User: The target is HypA, a bacterial hydrogenase maturation factor.

Target sequence: MHEISLAGSVIDLIEAAAAREGFSRVRQVRCEIGELACVEVDALRTAFAAASKESCAAGAELEIITIAGEGVCPQCRVPVPMPSLYELCPLCGERPLEVRCGTEMRVKDLVVE

Starting minibinder, 67 residues: RVVDLPSLYVLPIPDENGRIALVKGIISPAGEILSVEVLDYASEALRRRAEREGRARLERIARRVRQ

This is the structural model for those sequences.
């Protein structure tokens, strides 16, 4: 389950930032998660809580901002909502949509003490 | 206070059969790619394709960050 690995990576980044910036406690971690990023939010929250226990982020709130998926049909050239990676264009029905946005997960920033 | 971090990116790379590999990338605030790792791949062929495509996508992201 990749959410455990992702949570560990987030904690590693936070701990490195703490050493570099000199903070010792994180109150909030703010993340953007694309609808198409194949990351399950509930699983990530659970993994984050577990991964953070022995770190400066213990007890920190994980704020997740969902970013809508958007695709473009290469034939119609119109951007459309894209709720999954395997959508055909809803206008023409003939071409798979090309992803325009919503495929990324990103740690945006931290609120620290 | 608010602190910025190197950004972690997760990029799904599907194949023609609907299998998905995830590319995890870390990009510094200066726009340098610090690491690339392929996760959850179904085959070595998919892993290699996902690494190639994911790195190209991460480079486009990094270029945008540098601008």

What site does it cover?

Model: It lies along HypA's strand residues from Glu104 to Val112, reaching the helix bearing Leu6 and Leu13 and the loops around Cys38 and Tyr86. All structures and binding effects here are computed predictions, not laboratory measurements.

User: The start is our reference until a candidate beats it. Binder strand residue Ser7 grazes target Arg106 and Val107; helical Val65 has no stable contact. Briefly: S7A+V65R and binding?

Model: Essentially no predicted effect, so the reference stays. Ala7 grazes the same pair, while Arg65 approaches the similarly positive target Arg106 without evident cost.

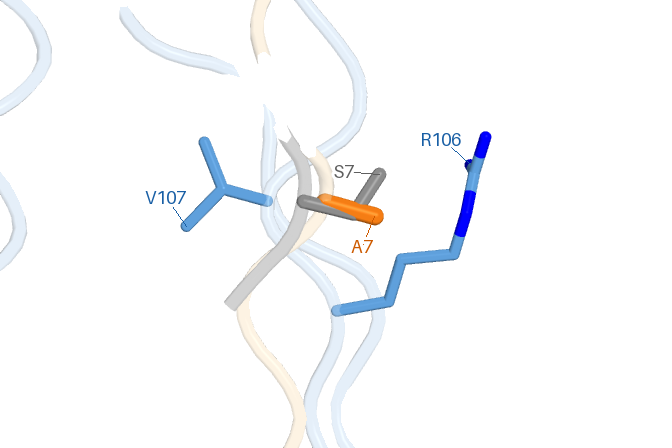
S7A beside target Arg106 and Val107, with the old side chain gray, the new orange and target residues blue. Throughout, dashed lines are the polar contacts of just the one model drawn; the text goes by what most predictions agree on, which may be fewer bonds.

User: Binder loop residue Pro6 rests on target Leu13, and strand residue Arg19 brushes target Tyr86. Is P6D+R19D a stronger binder?

Model: Yes, predicted stronger, and it becomes the reference. Asp6 only skims target Leu13 and Arg20, while Asp19 makes a backbone hydrogen bond to target Tyr86. That bond may help, though neither replacement is tested alone.

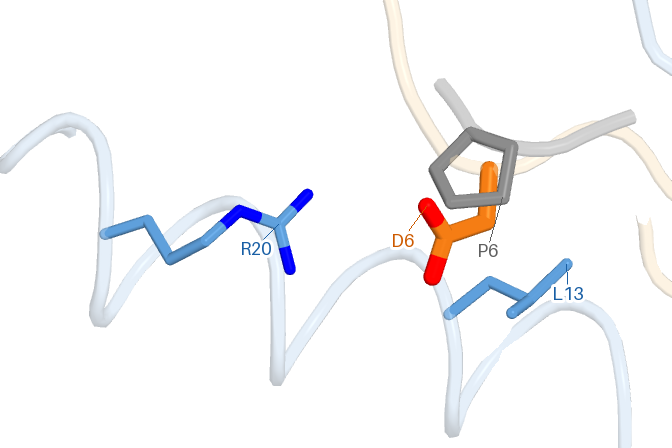
P6D near target Leu13 and Arg20.

User: In the binder's strands, Arg1 hydrogen-bonds to the backbones of target Glu21 and Val112; Pro12 touches target Ala37, Cys38, Leu85 and Thr103. Is R1E+P12V a gain, a loss or neutral?

Model: A predicted loss. Glu1 drops the bond to target Glu21, and Val12 trades target Leu85 for a backbone bond with target Thr103. An acid near Glu21 may be unfavorable, but the two effects aren't separated.

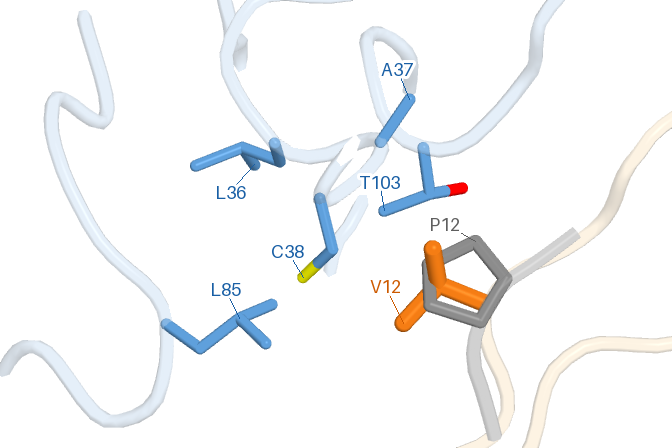
P12V with target Ala37, Cys38, Leu85 and Thr103.

User: On the binder's third strand, Asp19 bonds to target Tyr86, and Ile20 contacts target Cys38 and Tyr86. Would I regret ordering D19F+I20L?

Model: Not really; predicted binding is about unchanged, and the reference stays. Phe19 finds no lasting partner and Leu20 keeps only target Cys38, suggesting these Tyr86 contacts are dispensable.

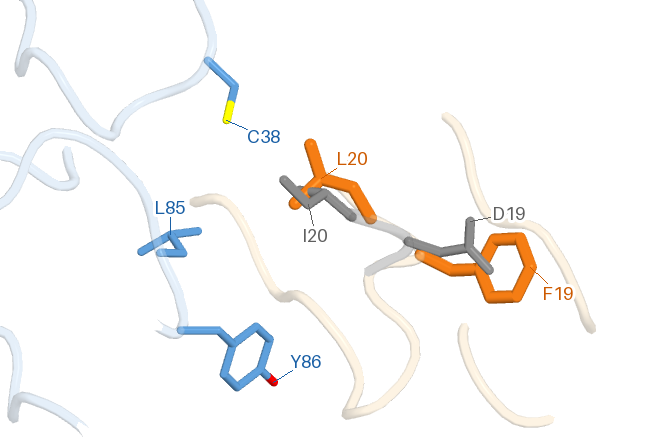
D19F+I20L near target Cys38, Leu85 and Tyr86.

User: Binder strand residue Val3 touches target Phe23 and Val112 and pairs backbones with target Leu110; helical Arg57 hydrogen-bonds to target Thr103. A verdict on V3F+R57Y?

Model: Decline, as modelled. Phe3 instead contacts target Asp109, and Tyr57 bonds to target Glu104. Binder Leu8 also loses its backbone bond to target Val107, so the bulkier phenylalanine may disturb strand pairing.

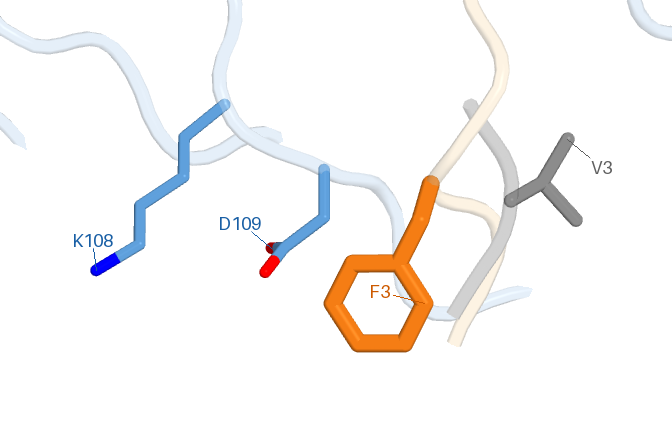
V3F near target Lys108 and Asp109, with the old binder overlaid on the new pose.

User: In the binder's strands, Leu8 contacts target Met105 and Val107, and Ile26 touches target Leu13. Does L8E+I26R bring stronger binding than the reference?

Model: No, predicted binding weakens greatly. The pose shifts, with Glu8 against target Leu13 and Arg26 near the positive target Arg20. Charged side chains probably suit this nonpolar patch poorly.

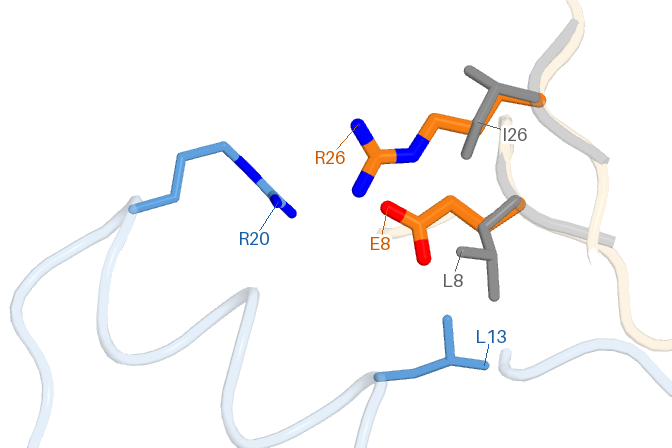
L8E+I26R near target Leu13 and Arg20, with the old binder overlaid on the new pose.

User: Binder Leu8 also pairs backbones with target Val107, while Ile20 meets target Cys38 and Tyr86. Briefly: L8A+I20H and binding?

Model: Impairs it severely, in the prediction. Ala8 makes only glancing contacts, and His20 just brushes target Tyr86. Alanine is probably too small to replace leucine's packing, though histidine may share the blame.

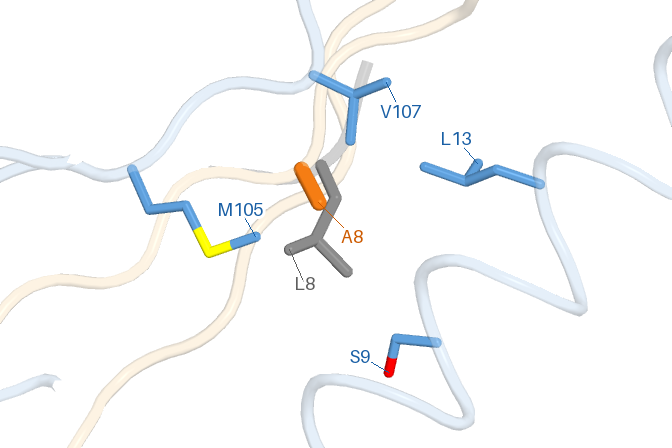
L8A with target Ser9, Leu13, Met105 and Val107.

User: Binder loop residue Leu5 nestles against target Leu13, Val107, Asp109 and Leu110; strand residue Leu22 touches target His2. Is L5V+L22N a stronger binder?

Model: No, it's predicted to be weaker. Val5 retains only target Leu110, and Asn22 scarcely reaches target His2 and Cys38. Valine seems too short to span this patch.

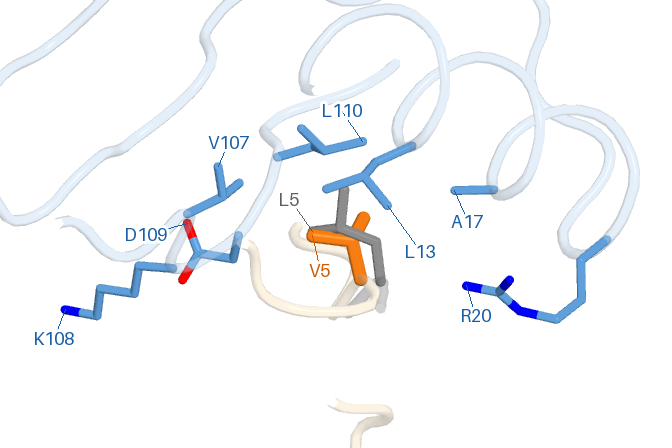
L5V among target Leu13, Val107, Asp109 and Leu110.

User: Along the binder's second strand, Leu8 sits against target Met105 and Val107, and Leu11 against target Glu104. Label L8K+L11Y as gain, loss or neutral.

Model: A large predicted loss. No reliable pose emerges, so new contacts can't be described. A charge at position 8 is again a plausible cause.

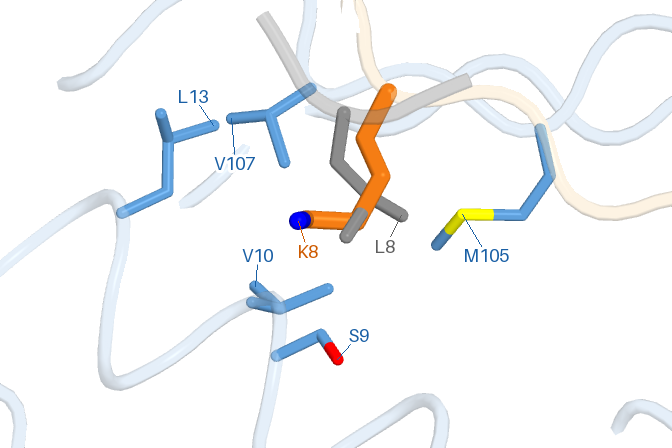
L8K with target Val10, Leu13, Met105 and Val107.

User: Binder Arg1 bonds to target Glu21 and Val112, while Asp6 skims target Leu13 and Arg20. Would I regret ordering R1L+D6M?

Model: Probably; predicted binding gets worse. Leu1 keeps target Val112 but loses the Glu21 bond, as Glu1 does, so that bond may matter here. Met6 gains target Leu13 while binder Leu5 loses it.

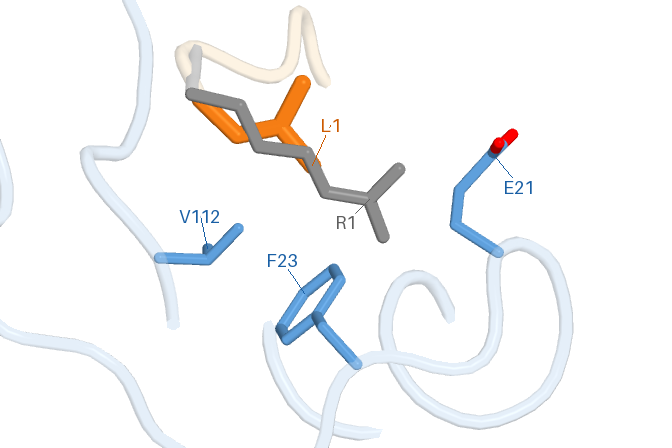
R1L beside target Glu21, Phe23 and Val112.

User: Binder Leu5 and Leu8 both touch target Val107 and nearby nonpolar residues. Describe the consequence of L5V+L8I.

Model: Decline, by prediction. Val5 again holds only target Leu110. Ile8 contacts target Ser9, Val10, Leu13 and Val107 but lacks the backbone bond. Shape apparently matters as well as hydrophobicity.

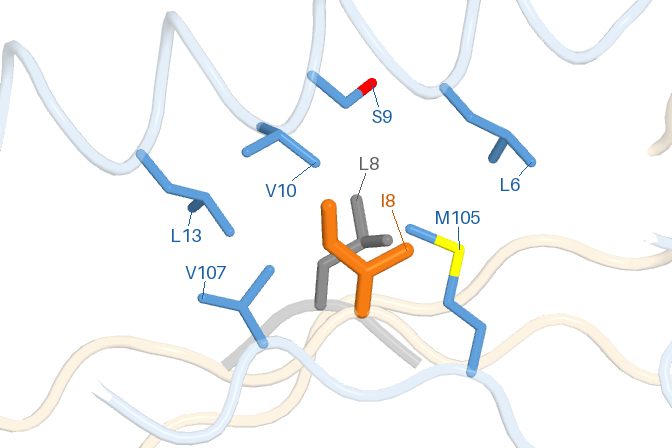
L8I among target Ser9, Val10, Leu13 and Val107.

User: Binder strand residue Tyr9 leans on and hydrogen-bonds to target Arg106; Leu22 touches target His2. Does Y9E+L22S strengthen binding over the reference?

Model: No, modelled binding weakens. Glu9 forms a salt bridge with target Arg106, but Ser22 has no stable partner, and binder Asp40 loses its bond to target His2. The losses seem to outweigh the charge pairing.

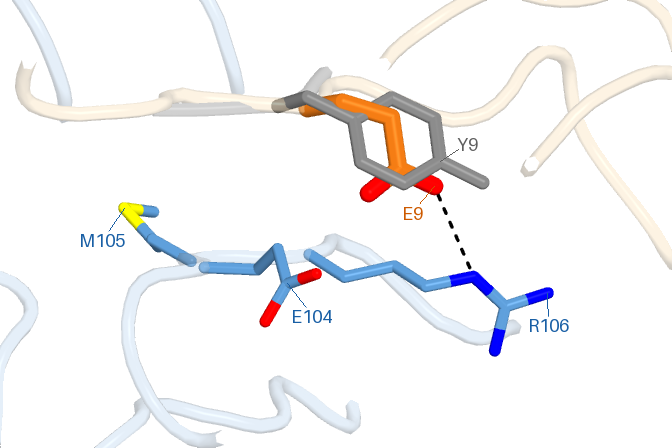
Y9E near target Glu104, Met105 and Arg106.

User: Binder Leu8 and Tyr9 together cover target Met105, Arg106 and Val107. Briefly: L8M+Y9S and binding?

Model: Impairs it, as computed. Met8 keeps leucine's packing partners without the backbone bond, and Ser9 merely grazes target Met105. Losing the aromatic ring against target Arg106 plausibly contributes.

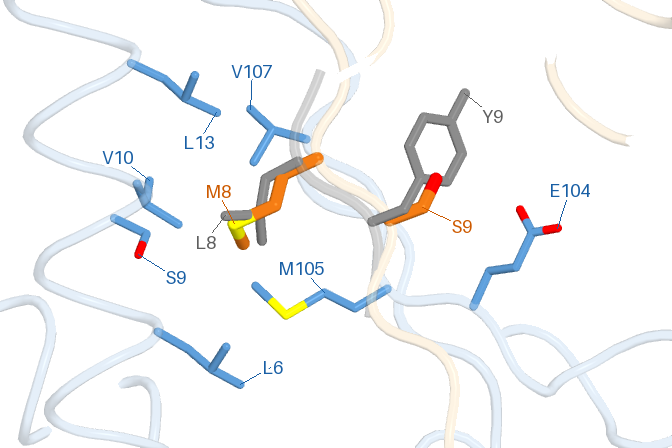
L8M+Y9S with target Glu104, Met105 and Val107.

User: Binder Pro12 meets target Ala37, Cys38, Leu85 and Thr103, and Leu22 meets target His2. Is P12V+L22Q a stronger binder?

Model: Yes, predicted stronger, making this candidate the reference. Val12 pairs backbones with target Thr103, Gln22 hydrogen-bonds to the backbone of target Ala37 and Cys38, and binder Asp6 gains a salt bridge with target Arg20. Valine supplies the backbone NH that proline lacks, and glutamine may reach where asparagine and serine cannot. Since R1E+P12V fares worse, valine alone can't be credited.

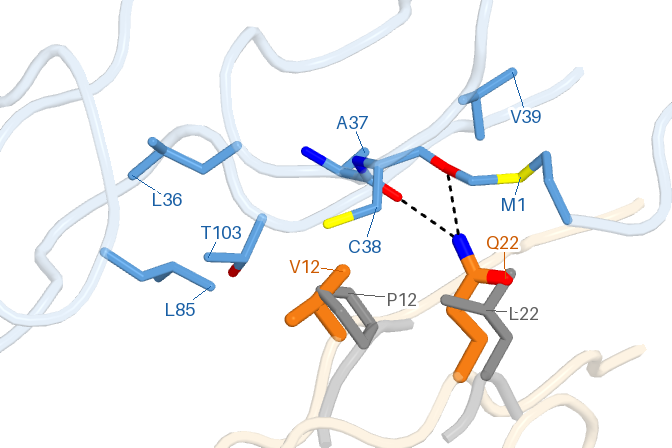
P12V+L22Q with target Ala37, Cys38 and Thr103.

User: Binder loop residue Pro29 has no lasting contact, and strand residue Leu39 touches target His2. Is P29L+L39I a gain, a loss or neutral?

Model: A predicted gain, and the new reference. Leu29 brushes target Arg20, and Ile39 still touches target His2. These contacts don't explain the improvement.

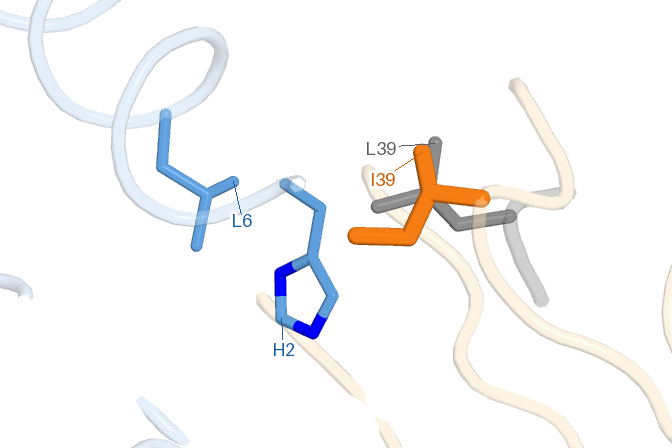
L39I beside target His2 and Leu6.

User: On the binder's second strand, Ser7 now hydrogen-bonds to target Val107's backbone, and Leu11 touches target Glu104. Would I regret ordering S7Y+L11T?

Model: Probably; predicted binding gets much worse. Tyr7 has no stable contact, and although Thr11 still touches target Glu104, binder Arg57 loses its links to target Thr103 and Glu104. Alanine at position 7 is tolerated in the starting design, so tyrosine's bulk or the Arg57 losses may matter more than serine's bond.

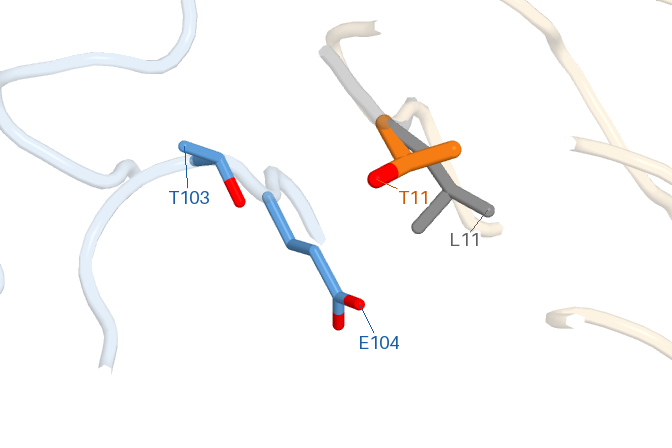
L11T near target Thr103 and Glu104.

User: Which candidate is best overall?

Model: The one carrying P6D+P12V+R19D+L22Q+P29L+L39I. It is predicted to bind far better than the start, with a confidently modelled interface.

Its sequence: RVVDLDSLYVLVIPDENGDIAQVKGIISLAGEILSVEVIDYASEALRRRAEREGRARLERIARRVRQ

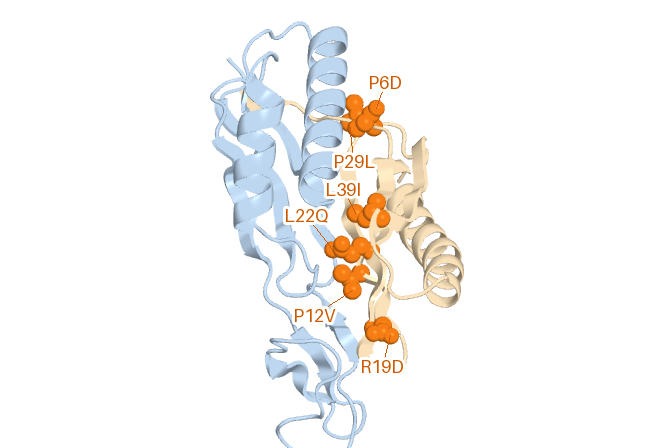
The final complex, with HypA pale blue, the binder pale orange and side chains differing from the start as orange spheres.

User: What does this target want from a binder?

Model: The predictions favor backbone pairing along target Thr103 to Val112, through binder Arg1, Val3, Leu8, Val10 and Val12. For side chains, they favor compact valine at 3, leucines at 5 and 8, and nonpolar Ile26 against target Leu13. Around that core, they favor Tyr9 against target Arg106, a long polar Gln22 reaching target Ala37 and Cys38, and positive Arg57 beside target Thr103 and Glu104.

Because replacements come in pairs, individual roles remain inferences. Still, the predictions argue most against charge or a tiny side chain at 8, and also against aromatic bulk at 3 or 7 and shorter side chains at 5, 9 or 22.